User: What surface does this minibinder cover on its target, a sterol-binding domain protein from Thermotogae?
Target: MTVREAVCKIKSLRAERLSEISGTYMFFIAGGEPSKFAVEILDGRLEVYEEDKPSDCSISTDLETFEGIVGGAVNPFAAFMSGKLKISGDLTFAMKLNKLLGGE
Starting binder: NNIFSFLSERELRELVEEAIRMAEGLREEFSPEEIAEELRKLPREERRAAIRVQLKVSRIAIELLREEDTPKTRELIRYLQEIIRLAEELMRE

Co-folded model of the target and the binder:
């Protein structure tokens, strides 16, 4: 699954689930196309931007790790705990990664 | 007062449920030792930066798990405490 396909999947998240993952997330994906995008989930609304945005947390990773996560082969929390996915800002957002990235 | 006093009751419950789910999934797939082995593969500066963040998140997860005291959350806390212990050892290397 490409980064652009993953962005499209995020854009289609059901409204009922948005309250569980409220917040502003900034992604940097080394080697991705796009190589960065922001997800803003506030008041039951979701917006995606392909530019830098002020965020509650920033998530940095490489393309291989990101594709593994969104394709379901890589546990996103395990990638984080092993240093393959880096988070800064409000670290409580690490708890929301699985729902945001769809890897149930 | 706990570190979550600024959250609504609903927001706190949602974070607690996510902490349980993520820690359960992690424990089912990986031992604390396997996680430490992955961290050792990183260049030293990158490893140390990752450990600092991992320690903070693990401590946050433990505090969230303490909001719901069950045999399951106590086991998950012990698992995360072992992850913390190994990460602290790596930091001293």
């Amino acid at each position: 699954m490409t980064v652009r396909e993953a962005v499209c999947k995020i854009k289609s998240l059901r409204a009922e689930r948005l309250s569980e993952i409220s917040g502003t997330y900034m992604f940097f994906i080394a080697g991705g196309e796009p190589s960065k995008f922001a997800v803003e989930i506030l008041d039951g609304r979701l917006e995606v931007y392909e530019e830098d945005k002020p965020s509650d947390c920033s998530i940095s990773t490489d393309l291989e790790t990101f594709e593994g996560i969104v394709g379901g082969a890589v546990n996103p929390f395990a990638a984080f705990m092993s240093g393959k996915l880096k988070i800064s800002g409000d670290l409580t957002f690490a708890m929301k990664l699985n729902k945001l990235l769809g890897g149930e | 007062n706990n570190i979550f006093s600024f959250l609504s009751e609903r927001e706190l419950r949602e974070l607690v449920e996510e902490a349980i789910r993520m820690a359960e999934g992690l424990r089912e797939e990986f031992s604390p030792e396997e996680i430490a082995e992955e961290l050792r593969k990183l260049p030293r500066e990158e490893r140390r930066a990752a450990i600092r963040v991992q320690l903070k998140v693990s401590r946050i997860a433990i505090e969230l798990l303490r909001e719901e005291d069950t045999p399951k959350t106590r086991e998950l806390i012990r698992y995360l405490q072992e992850i913390i212990r190994l990460a602290e050892e790596l930091m001293r290397e």

Reply: It covers a mostly helical, nonpolar patch formed by target Phe77, Phe80, Met81, Leu91, Ala94 and Met95, with Lys86 and Lys99 nearby. All structures and binding outcomes here come from computation, not measurement.

User: What does Glu18 to Lys do in the binder's first helix?

Reply: It is predicted to weaken binding greatly. Glu18 lies against target Met95 and forms a salt bridge with target Lys99. The variant has no reliable placement, plausibly because repulsion replaces that attraction.

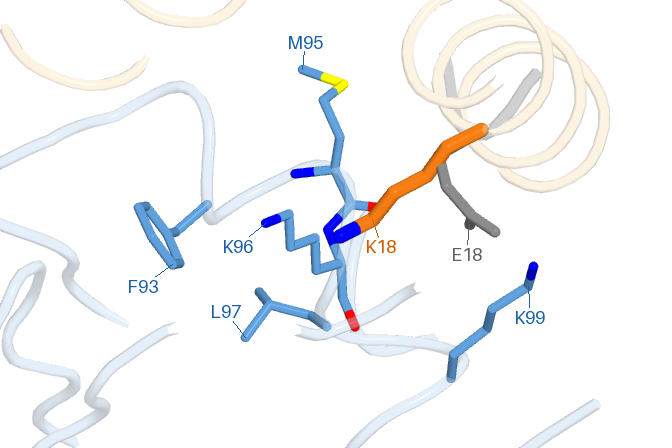
Glu18 to Lys, overlaid on the earlier pose, with the old side chain gray, the new one orange, and target residues including Met95 and Lys99 blue. Here and below, any dashes link polar atoms that lie close in one sampled model; a bond that most other predictions lack is treated as absent in the text.

User: And Val57 to Ala, in the third helix?

Reply: This is expected to hurt. Valine nestles among target Phe77, Phe80, Leu91 and Ala94. Alanine probably underfills that hollow, though its position is uncertain.

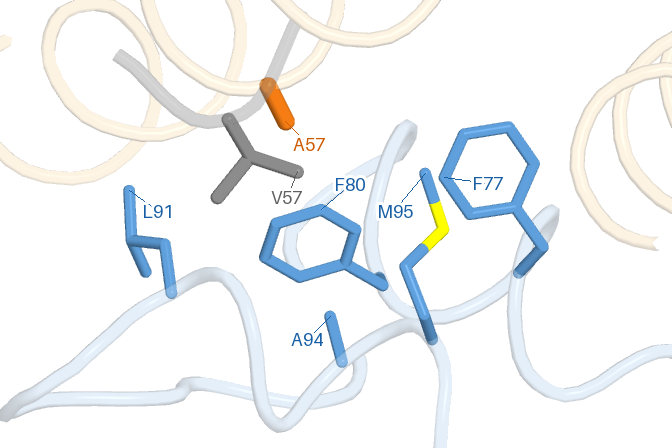
Val57 to Ala, with target Phe77, Phe80 and Leu91.

User: What about Met22 to Glu, in the first helix?

Reply: It is predicted to impair binding severely. Methionine contacts target Phe77, Ala94 and Met95, where burying a charge is likely costly. No dependable bound arrangement emerges with glutamate.

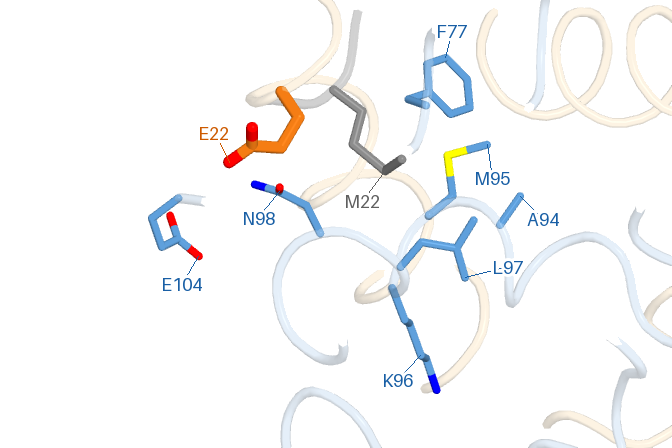
Met22 to Glu, overlaid on the earlier pose, with target Phe77, Ala94 and Met95.

User: How does Leu15 to Met, in the first helix, fare with Val57 to Phe?

Reply: The pair is predicted to strengthen binding, and this variant replaces the start as the running best. Binder position 15 trades target Lys96 for Thr92, while Phe57 keeps valine's partners and adds target Met95. The ring may fill the hollow more completely, but neither edit can be credited alone.

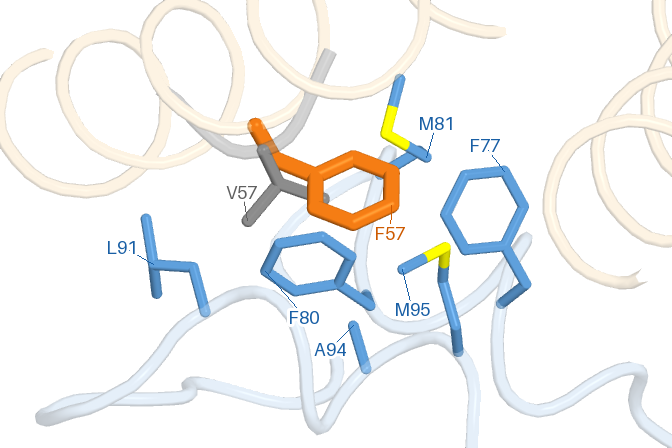
Val57 to Phe, with target Phe77, Phe80, Leu91 and Met95.

User: What about Phe30 to Met, in the loop after the first helix?

Reply: This step is expected to help, so Met30 joins the running best. Phenylalanine rests on target Ala78, whereas the more flexible methionine only grazes Ala78 and Ser82. These contacts do not explain the gain.

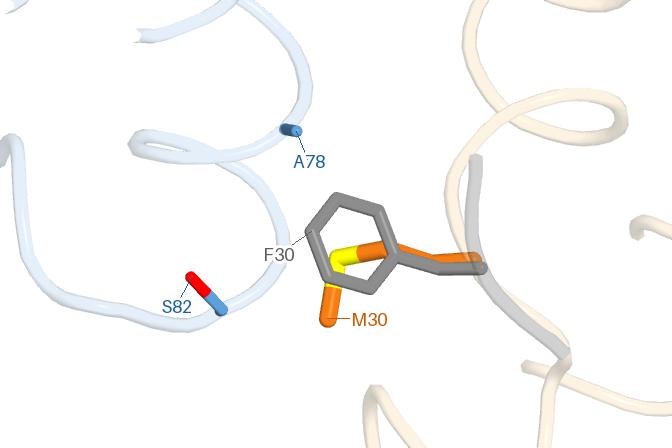
Phe30 to Met, with target Ala78 and Ser82.

User: And Phe57 to Ile?

Reply: Binding is predicted to weaken. Isoleucine retains target Phe77, Phe80 and Leu91 but loses Ala94 and Met95, suggesting that this smaller side chain, branched near the backbone, covers the hollow less well.

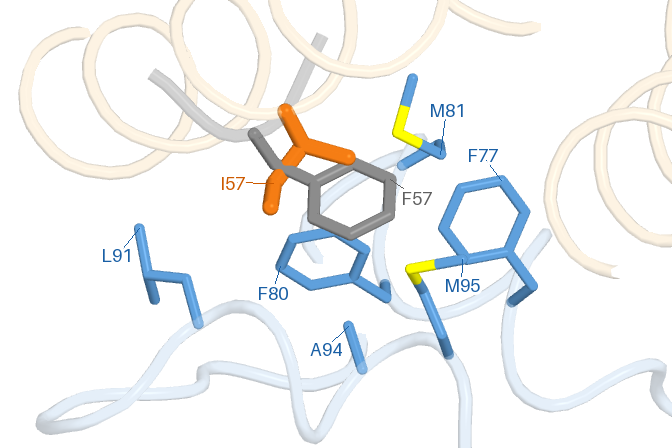
Phe57 to Ile, with target Phe77, Ala94 and Met95.

User: What happens with Phe57 to Asp?

Reply: It is expected to hurt badly. Of the ring's target partners, only Phe80 and Leu91 remain, and binder Glu18 loses its salt bridge. A short, charged group probably pays heavily for shedding water in this nonpolar site.

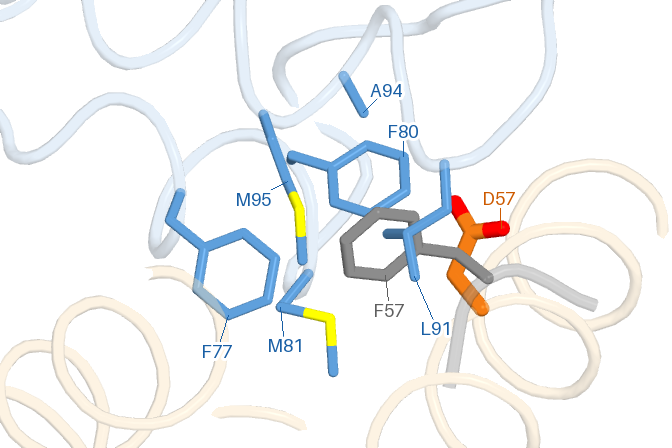
Phe57 to Asp, with target Phe77, Phe80 and Leu91.

User: How about Lys56 to Leu, next door?

Reply: That is predicted to impair binding sharply. Lysine lies along target Leu91, which leucine hardly reaches, and binder Glu18's salt bridge disappears. Lysine's long carbon chain may provide packing that the shorter leucine cannot.

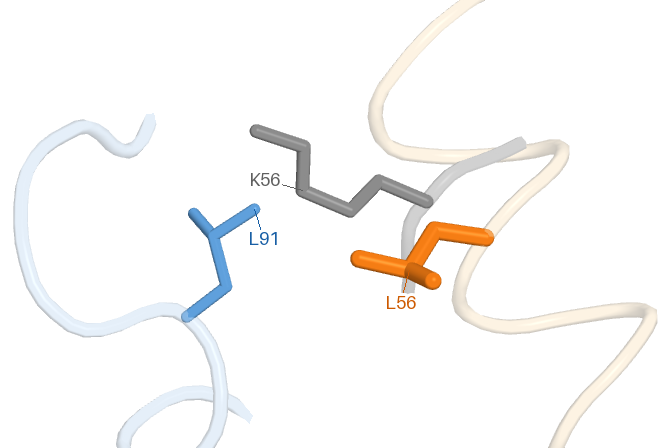
Lys56 to Leu, with target Leu91.

User: What of Ala50 to Tyr with Phe57 to Met, both in the third helix?

Reply: Together they are expected to hurt. Alanine only brushes target Gly83, while tyrosine hydrogen-bonds to the backbone of target Gly83, Leu85 and Lys86. However, Met57 lacks the ring's contact with target Ala94, and the salt bridge to target Lys99 and hydrogen bond to target Asn75 vanish. Those losses may outweigh the new bonds.

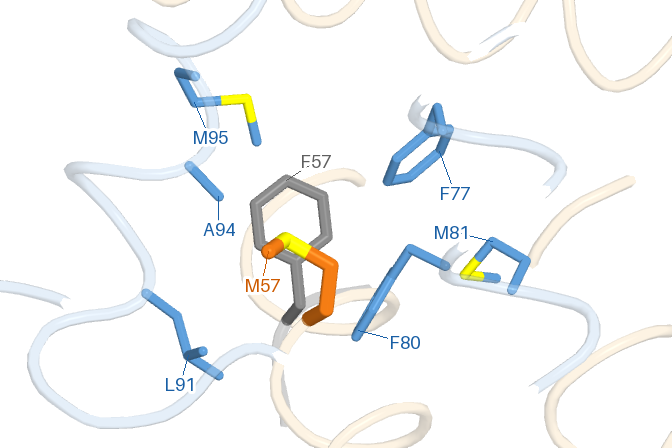
Phe57 to Met, with target Phe77, Phe80 and Ala94.

User: And Leu39 to Val, in the second helix, with Phe57 to Leu?

Reply: This step is predicted to improve binding, and both edits enter the running best. Val39 keeps leucine's contact with target Ser82. Leu57 holds target Phe77, Phe80, Leu91 and Ala94 but gives up Met95. Binder Phe4 now meets target Thr92, although salt bridges to target Lys84 and Lys99 are lost. The overall fit may be better, but the edits' separate effects are unknown.

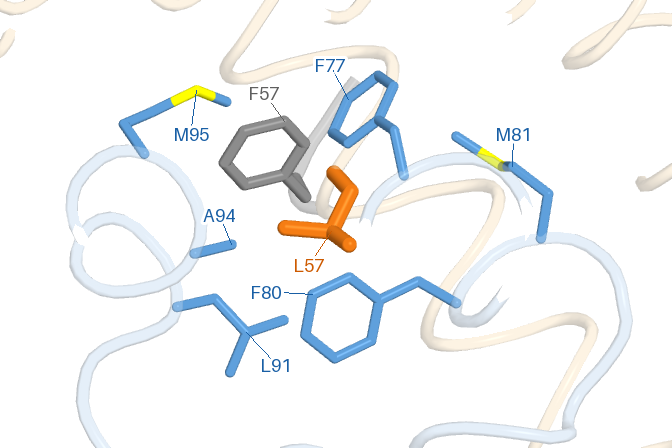
Phe57 to Leu, with target Phe77, Phe80, Leu91 and Ala94.

User: What follows from Glu18 to Arg plus Ile60 to Val, in the first and third helices?

Reply: They are predicted to weaken binding substantially. In the running best, Glu18 touches target Met95 and hydrogen-bonds to target Asn98; arginine instead puts positive charge near target Lys99. Ile60 covers target Leu91 and Thr92, while valine merely skims Met95. Repulsion and lost packing could both contribute.

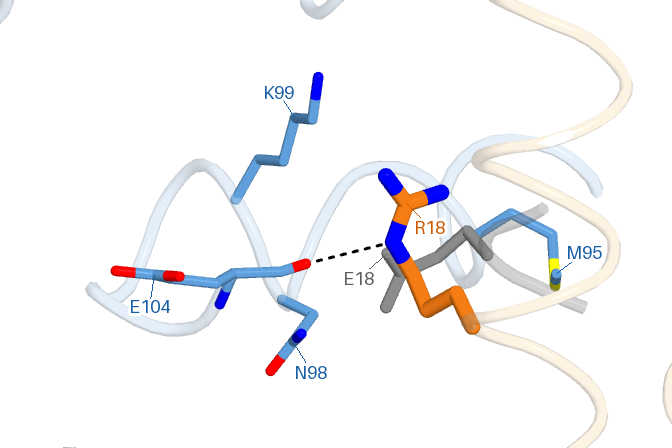
Glu18 to Arg, with target Met95, Asn98 and Lys99.

User: What about Lys56 to Phe with Ile83 to Tyr, the latter in the binder's fourth helix?

Reply: The combination is expected to hurt greatly. Beforehand, Lys56 contacts target Leu91, and Ile83 lightly touches target Met81. The bulky rings may be hard to accommodate, but the variant cannot be placed reliably enough to tell.

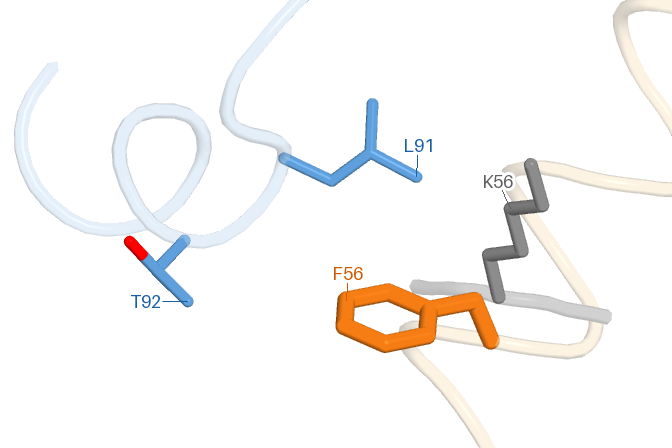
Lys56 to Phe, with target Leu91 and Thr92.

User: And Leu42 to Met, in a binder loop, with Leu57 to Met?

Reply: Binding is predicted to weaken sharply. Position 42 stays in marginal contact with target Ser82 and now brushes Gly83. Met57 keeps leucine's partners, though binder Val53 loses target Phe80. Such modest changes leave the size of the drop unexplained.

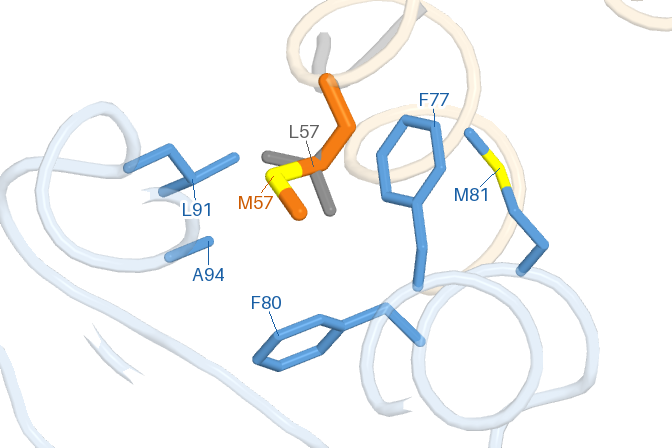
Leu57 to Met, with target Phe77, Phe80 and Leu91.

User: How does Leu26 to Arg, in the first helix, do alongside Ala50 to Ser?

Reply: The pair is predicted to impair binding severely. Leu26 sits against target Phe77, Ala78 and Met81, while Ala50 scarcely meets target Gly83. The variant's placement is uncertain. Charge on that nonpolar patch is a plausible cause, though serine may contribute.

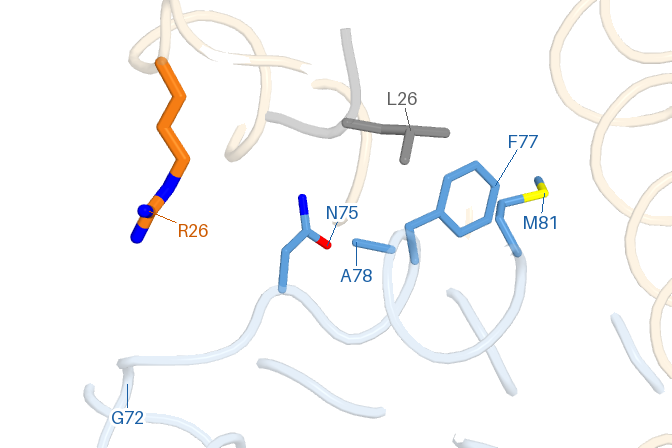
Leu26 to Arg, overlaid on the earlier pose, with target Phe77, Ala78 and Met81.

User: What about Phe4 to Asn, in the opening loop, with Val53 to Phe, in the third helix?

Reply: This step is expected to hurt considerably. Asparagine gives up phenylalanine's contact with target Thr92 and finds no stable replacement. Position 53 switches from target Phe80 to Ile87, and binder Leu57 loses target Ala94. Removing one ring may cost packing while adding the other displaces its neighbors.

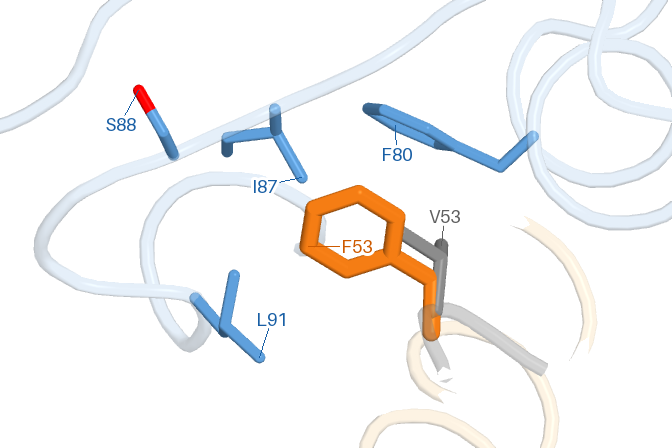
Val53 to Phe, with target Phe80 and Ile87.

User: And Ser58 to Thr, also in the third helix?

Reply: It is predicted to weaken binding greatly. Either residue only grazes target Met81. Binder Leu57 gains contact with that methionine, but binder Phe4 and Val53 lose target Thr92 and Phe80, respectively. The added methyl may shift how the helix sits.

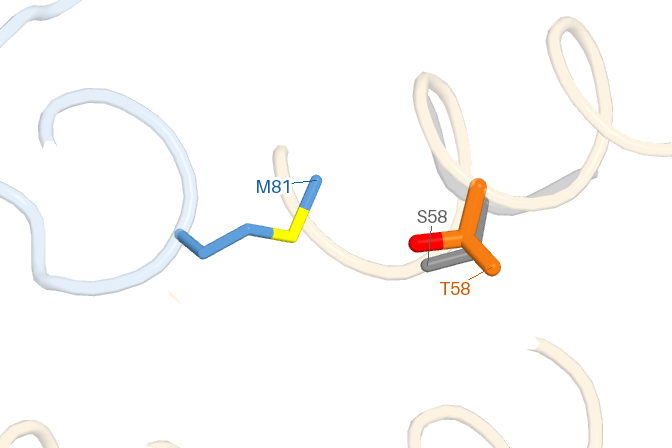
Ser58 to Thr, with target Met81.

User: What does Leu64 to Ile do, farther along that helix?

Reply: The edit is expected to hurt. Both side chains touch target Met95, but binder Met15 and Glu18 lose their contact with it, and binder Phe4 leaves target Thr92. Branching nearer the backbone may disturb the surrounding fit.

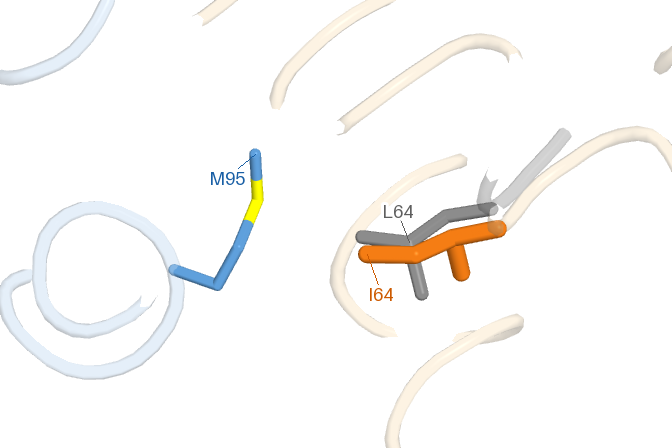
Leu64 to Ile, with target Met95.

User: Which design ranks highest overall?

Reply: The one carrying Leu15 to Met, Phe30 to Met, Leu39 to Val and Val57 to Leu. Together these are predicted to improve binding greatly over the start, with a confidently modelled interface.
Its sequence: NNIFSFLSERELREMVEEAIRMAEGLREEMSPEEIAEEVRKLPREERRAAIRVQLKLSRIAIELLREEDTPKTRELIRYLQEIIRLAEELMRE

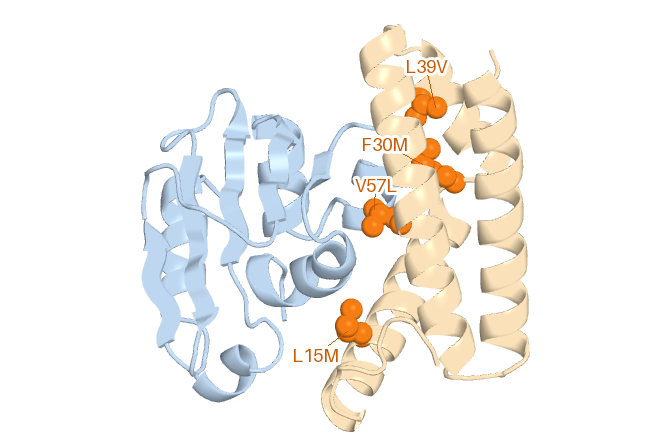
The whole complex, with the target pale blue, the binder pale orange, and side chains differing from the start as orange spheres.

User: What does this target want from a binder?

Reply: The predictions favor closely fitted nonpolar side chains. Binder Met22, Leu26, Val53 and Leu57 cover the patch around target Phe77 and Phe80, while binder Phe4, Met15, Ile60 and Leu64 surround target Thr92 and Met95. At binder position 57, leucine ranks highest when paired with Val39, and phenylalanine outranks isoleucine and aspartate. Methionine is preferred to phenylalanine at position 30.

Among the binder's polar residues, the predictions favor keeping Glu18 near target Asn98 and Lys99, long Lys56 against target Leu91, and small Ser58. Binder Gln54 hydrogen-bonds to the backbone of target Met81, though no edit tests it.

They disfavor positive charge at binder position 18, negative charge at 22 or 57, alanine at 57, and branching near the backbone at 58 or 64. Arginine at 26, methionine at 57 and rings at 53 or 56 also look unfavorable, although that evidence comes only from paired edits.